# A helical minibinder against a DUF6883 domain

A phenylalanine on a loop is the landmark of this site on a DUF6883 domain-containing protein from Cyanobacteriota. The rest of the site consists largely of strand surface and charged or polar side chains. The binder is a helical miniprotein of 76 residues.

Target sequence: MKLPNGELAEISMEKLIGYCLNPEHSRGKNQARVFRSRLGITAENAEVLRSLISQAALEGEVVQQAVTEFGQQFRVDWTIPEREETQLRTIWEISLINPNPRLISAFIK

Starting binder sequence: GEYEREAKAAMSELHRRYQAAMRRADQYSPERRRRITRGYDDARDQAVEYLMGPKTHAAFQELARRFRAYQALLDQ

In silico complex, binder last:
Amino acid sequence: MKLPNGELAEISMEKLIGYCLNPEHSRGKNQARVFRSRLGITAENAEVLRSLISQAALEGEVVQQAVTEFGQQFRVDWTIPEREETQLRTIWEISLINPNPRLISAFIK
Amino acid sequence: GEYEREAKAAMSELHRRYQAAMRRADQYSPERRRRITRGYDDARDQAVEYLMGPKTHAAFQELARRFRAYQALLDQ
């Protein structure tokens, strides 16, 4: 199964820079270190991660779904091309009022 | 598991409190409304991430901290 409306995925640069790639963030700091060490991705080249997340939204596999009061949530796994042992995991939400999936988080599996 | 049920219950309570706050939104300054909405969005994203991501004790503790921070914003 593919992420619904994955071609319309909403990926906030503020979330990437301030959370996913922020080594000072209480929730994201460990993943920020992994992005840097495994892929050389930091806040300085955050657009690289945004591009990978966009590809994951189109081509990745939905491996878990949930329904909550906020809408539907999806966990998507995608193997990064040319890095066959590295999977990018992304978490998305399609809210009750926005049919486009919004990025919640991204990390290396 | 037990942590998943607690996360879903926290999400439900978070949503109810946000709806109540938004019914009173006219009574808040624009700056306070933005803080409440950002706090809600942050706590909501943490709950979704806990539900869909790695389920560790540390992740659950962070969810609880975010919920308490959000409630503190509402109590100002």

Nothing here is measured: the structures and the effects on binding are all computed. Every replacement is in the binder, and each variant is built on and compared with the running best, initially the starting design. Only predicted improvements are carried forward.

## Gln46Glu and Arg66Tyr

Gln46, on helix 2, hydrogen-bonds to the target's Arg27, while Arg66, on helix 3, holds a like charge near it. The variant is predicted to bind about as strongly, and is not retained. Glu46 forms a salt bridge with Arg27, Tyr66 grazes target His25 and Ser26, and binder Arg38 pairs with target Glu14. The seemingly better charge matching brings no net predicted gain.

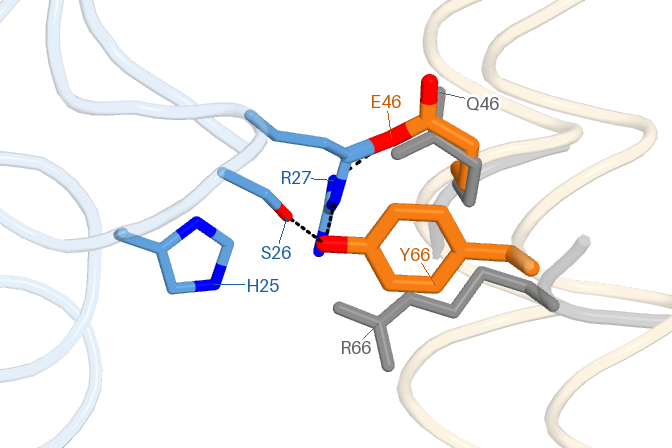
Gln46Glu and Arg66Tyr, with old side chains in gray and new in orange, beside target His25, Ser26 and Arg27 in blue. In every panel, a dashed line is a polar contact in that particular model; the text follows the consensus of the predictions, so the two can differ.

## Glu49Lys and Leu51Tyr

Glu49, on helix 2, hydrogen-bonds to target Tyr19 and pairs with Arg27; Leu51 brushes target Gln64, Ala66 and Thr68. When these replacements enter the running best, predicted binding is greatly weakened. No reliable bound arrangement emerges. Repulsion between Lys49 and the target's Arg27 is plausible, although the bulkier tyrosine may contribute.

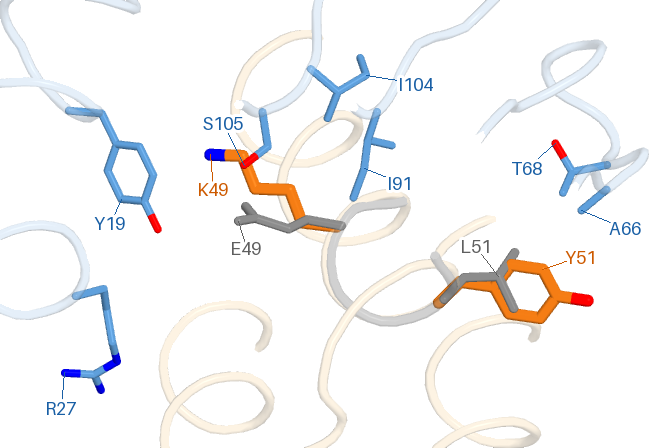
Glu49Lys and Leu51Tyr with target residues including Tyr19, Arg27, Ala66 and Thr68.

## Tyr40Phe and Glu49Pro

Tyr40, on helix 2, rests against target Phe70, and Glu49 links target Tyr19 and Arg27. In silico, affinity declines steeply relative to the running best. The binder cannot be placed with confidence. Proline removes the carboxylate and probably distorts the helix, but its effect is not separated from that of Tyr40Phe.

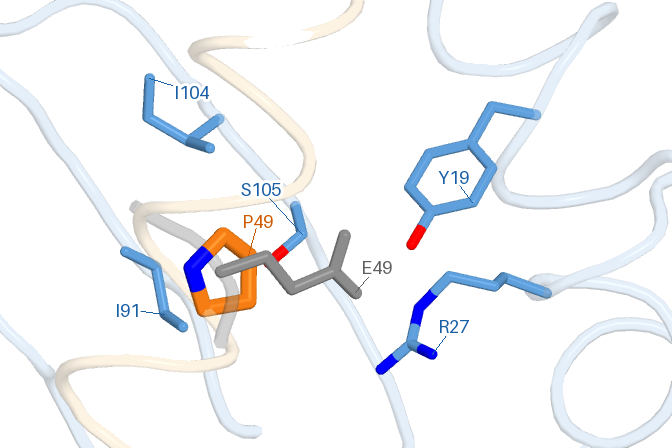
Glu49Pro with target Tyr19, Arg27, Ile91, Ile104 and Ser105.

## Met52Arg

Met52, on helix 2, nestles among the target's strand residues Gln64, Gln65, Gln73, Phe74, Arg75 and Ile91. The Met52Arg variant is expected to bind far less strongly. Its bound position is uncertain. This partly nonpolar niche seems ill suited to a longer, charged side chain, especially beside the target's Arg75.

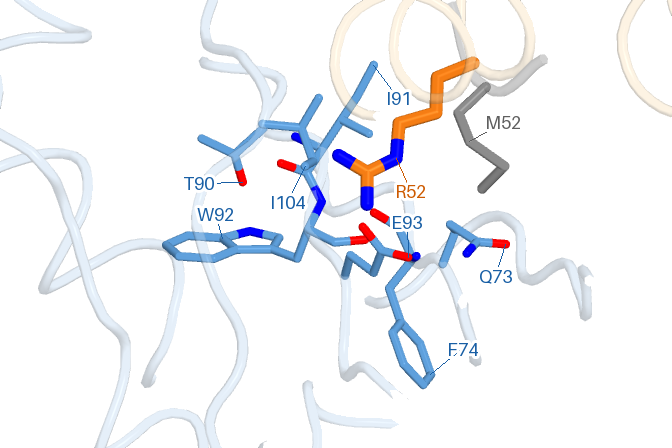
Met52Arg laid onto the earlier design's pose, with target residues including Gln73, Phe74 and Ile91.

## Tyr28Leu

Tyr28 lies in a binder loop and makes no lasting contact with the target. With leucine introduced, predicted binding improves, and this variant becomes the running best. Leu28 also stays clear of the target, but binder Arg38 gains a salt bridge with target Glu14. That bridge appeared earlier without net benefit, so the contacts do not settle the cause.

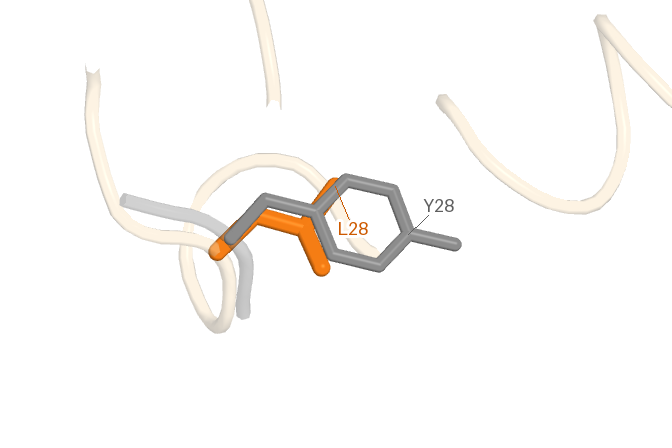
Tyr28Leu, with no target residue near enough to draw.

## His57Glu

His57, on helix 3, has no steady partner on the target. With glutamate in its place, computed affinity declines relative to the running best. Glu57 finds no partner either, and the bridge from binder Arg38 to target Glu14 disappears. The added negative charge may act indirectly.

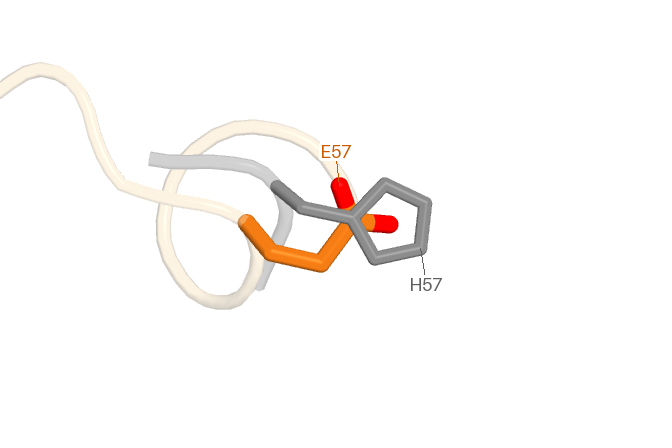
His57Glu, with no target residue within drawing range.

## Lys8Arg and Arg44His

Lys8, on helix 1, makes no persistent contact. Arg44, on helix 2, leans on target Phe70 and pairs with Glu93, but lies near the target's Arg102. The variant is predicted to bind more strongly, and both replacements are carried forward.

Arg8 hydrogen-bonds to the backbone of target Val67. His44 touches Phe70 and hydrogen-bonds to Glu93, while binder Arg38 loses its bridge. The new backbone bond, relief of repulsion from Arg102, or both could explain the gain.

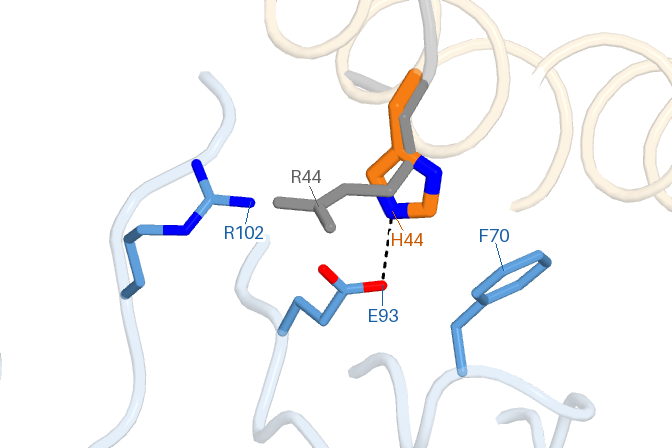
Arg44His with target Phe70, Glu93 and Arg102.

## Ser12Thr

Ser12, on helix 1, hydrogen-bonds to target Glu69. When threonine is introduced, modelled binding is essentially unchanged, so serine stays. Thr12 keeps the bond and adds packing against Glu69, suggesting that the hydroxyl serves equally well and the extra methyl adds little.

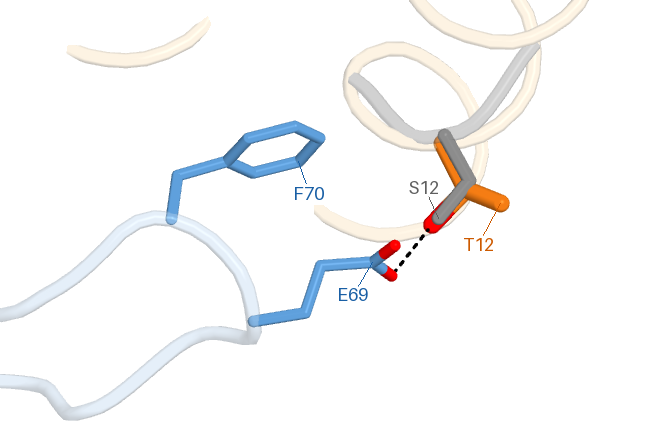
Ser12Thr with target Glu69 and Phe70.

## His44Thr and Met52Gly

His44 contacts target Phe70 and Glu93, and Met52 fills its niche on the target's strands. In silico, affinity falls far below that of the running best. The complex has no dependable geometry. Glycine would empty the niche and loosen the helix, though losing the histidine may also matter.

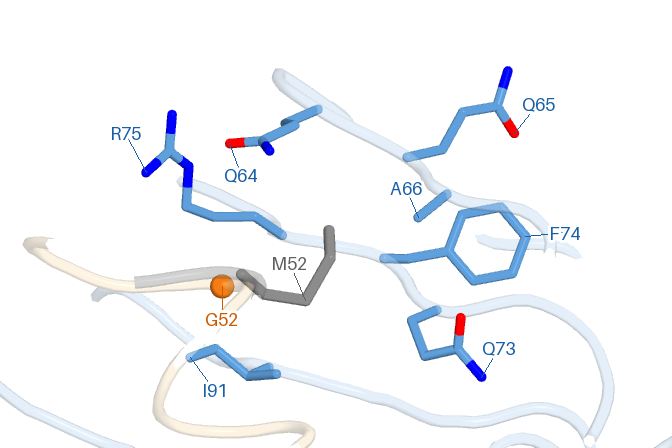
Met52Gly laid onto the earlier design's pose, with target residues including Gln73, Phe74, Arg75 and Ile91.

## Met11His and Asp41Gln

Met11, on helix 1, lies against target Thr68 and Phe70; Asp41, on helix 2, has no stable contact. The variant is expected to bind more strongly and becomes the running best. His11 retains the Phe70 contact, Gln41 remains free, and binder Leu51 now meets target Gln73. Binder Arg8 and Glu62 lose their target contacts. Ring packing on Phe70 or removal of a negative charge might help, but neither replacement is tested alone.

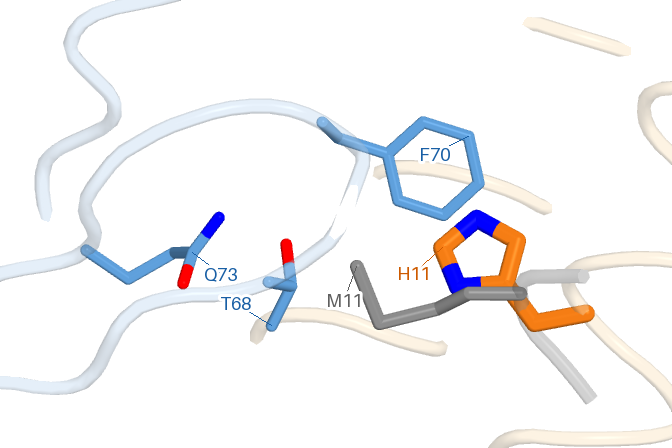
Met11His with target Thr68, Phe70 and Gln73.

## Gly1Ser and Arg24Asn

Neither Gly1, at the binder's amino terminus, nor Arg24, on helix 1, steadily touches the target. When both are replaced, predicted binding is much weakened. The new residues also stand clear, yet binder Leu51 and Met52 lose some packing on the strands. Asparagine is a poor helix former and may unsettle the fold; no direct contact at either position explains the loss.

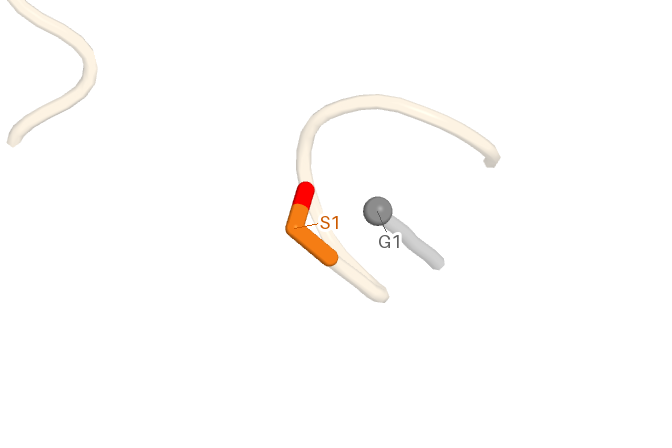
Gly1Ser, with no target residue close enough to show.

## His11Phe and Gln46Trp

His11 rests on target Phe70, and Gln46 hydrogen-bonds to target Arg27. The variant's computed affinity declines. Both new rings touch the same partners, but the hydrogen bond at position 46 is gone and binder Leu51 leaves target Ala66 and Gln73. These losses apparently outweigh new hydrogen bonds from binder Arg8 and Glu49.

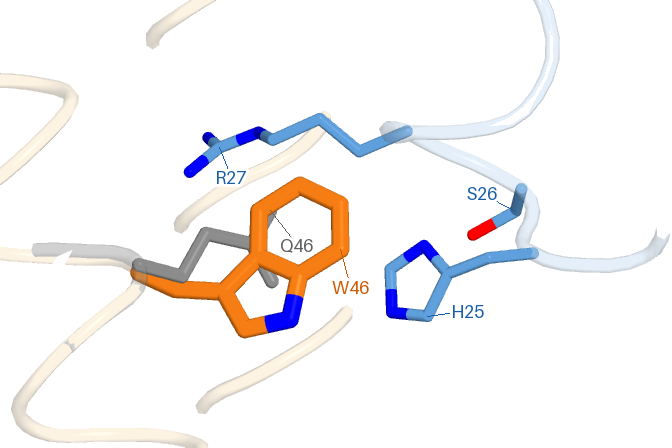
Gln46Trp with target His25, Ser26 and Arg27.

## His15Met

His15, on helix 1, also sits against target Phe70. The His15Met variant is predicted to bind less strongly. Met15 still reaches Phe70, but binder Gln46 loses its hydrogen bond to target Arg27, and Leu51 its contact with target Gln73. The flat imidazole may seat the binder better than a flexible chain does.

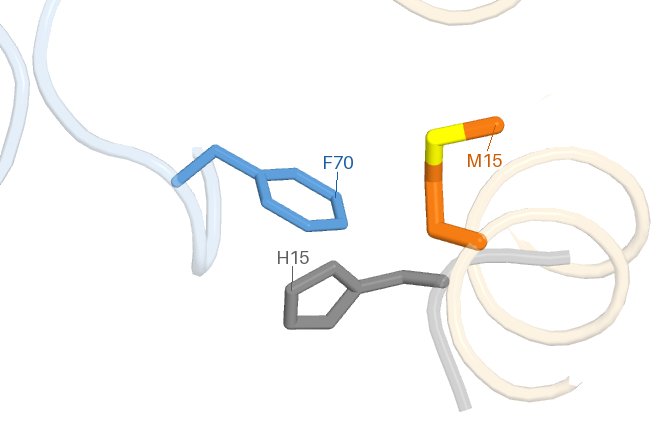
His15Met with target Phe70.

## Asp45Glu and Glu49Gln

Asp45, on helix 2, forms salt bridges with target Lys15 and Arg102; Glu49 engages target Tyr19 and Arg27. When these replacements are introduced, modelled binding is severely weakened. Glu45 keeps its bridges, whereas Gln49 still packs on the target but loses the Tyr19 hydrogen bond and Arg27 salt bridge. The missing charge is the likelier cause, though the longer acid could carry a cost.

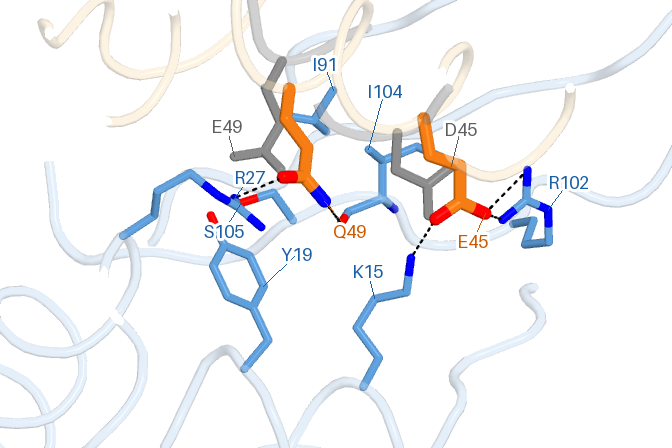
Asp45Glu and Glu49Gln with target residues including Lys15, Tyr19, Arg27 and Arg102.

## His44Val and Asp45Tyr

His44 hydrogen-bonds to target Glu93, and Asp45 pairs with target Lys15 and Arg102. In silico, affinity drops sharply. No trustworthy complex is obtained. Valine's side chain cannot hydrogen-bond and tyrosine is bulky and neutral, so together they probably dismantle this polar network.

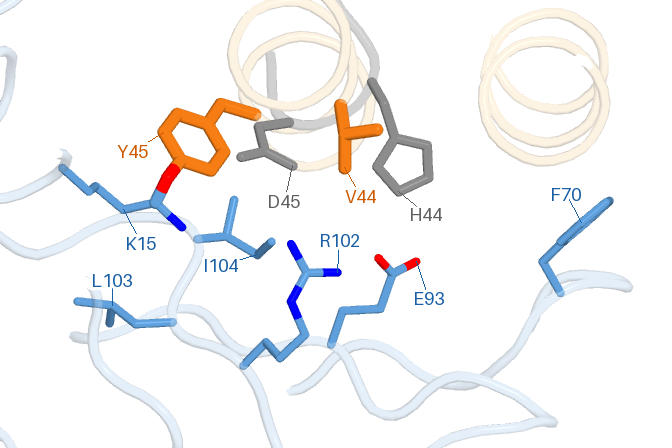
His44Val and Asp45Tyr with target residues including Lys15, Phe70, Glu93 and Arg102.

## His11Met and Met52Phe

His11 touches target Phe70, and Met52 occupies the strand niche. The variant is predicted to bind far less strongly. Met11 keeps the Phe70 contact, while Phe52 reaches target Ala66 but no longer packs against Gln65, Phe74 or Arg75. Binder Ser12 and Leu51 also lose contacts. A rigid ring seems to fit the niche poorly, although the reversion at position 11 may share the blame.

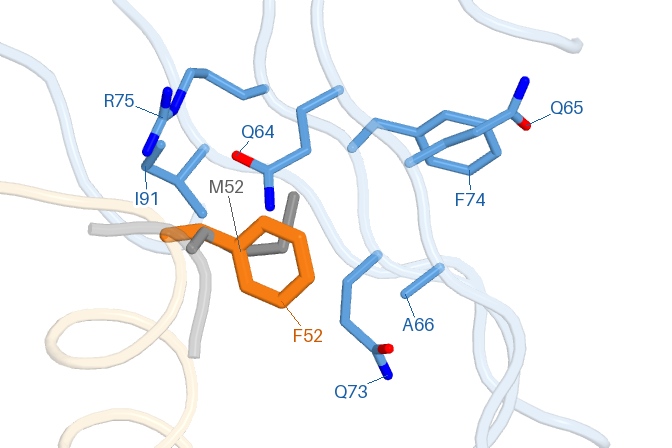
Met52Phe with target residues including Gln64, Ala66, Gln73 and Ile91.

## The resulting design

The overall best carries Lys8Arg, Met11His, Tyr28Leu, Asp41Gln and Arg44His. It is predicted to bind far better than the starting design, through a confidently modelled interface in which binder Arg38 again pairs with target Glu14.

Final binder sequence: GEYEREARAAHSELHRRYQAAMRRADQLSPERRRRITRGYQDAHDQAVEYLMGPKTHAAFQELARRFRAYQALLDQ

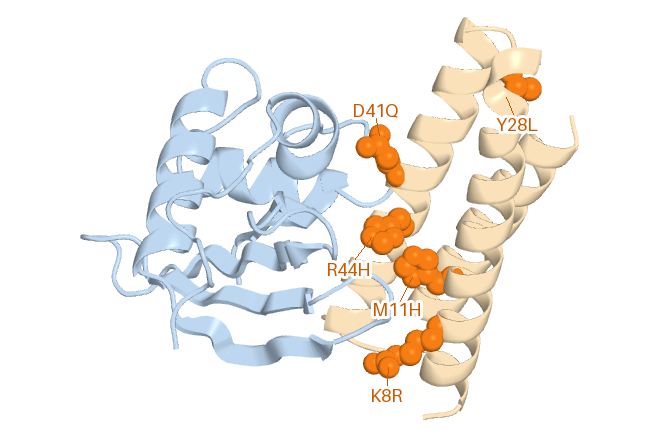
The final complex, with the target in pale blue, the binder in pale orange and side chains that differ from the start as orange spheres.

## What the target asks of a binder

The predictions favor an interface carried by binder helix 2. It presents an acid at position 45 to target Lys15 and Arg102, a glutamate at 49 to target Tyr19 and Arg27, and a flexible methionine at 52 to the strands, with binder Val48 and Leu51 packing alongside. Position 46 appears to suit a polar partner for target Arg27.

Around the target's Phe70, the favored design has histidines at 11, 15 and 44, although only His15 is tested in isolation. Serine or threonine at 12 serves target Glu69.

The predictions disfavor arginine at 52 and, on the evidence of paired replacements, glycine or phenylalanine there, tryptophan at 46, and loss of the acid at 45 or 49. Positions outside the interface also deserve care, since replacements there move predicted affinity in both directions.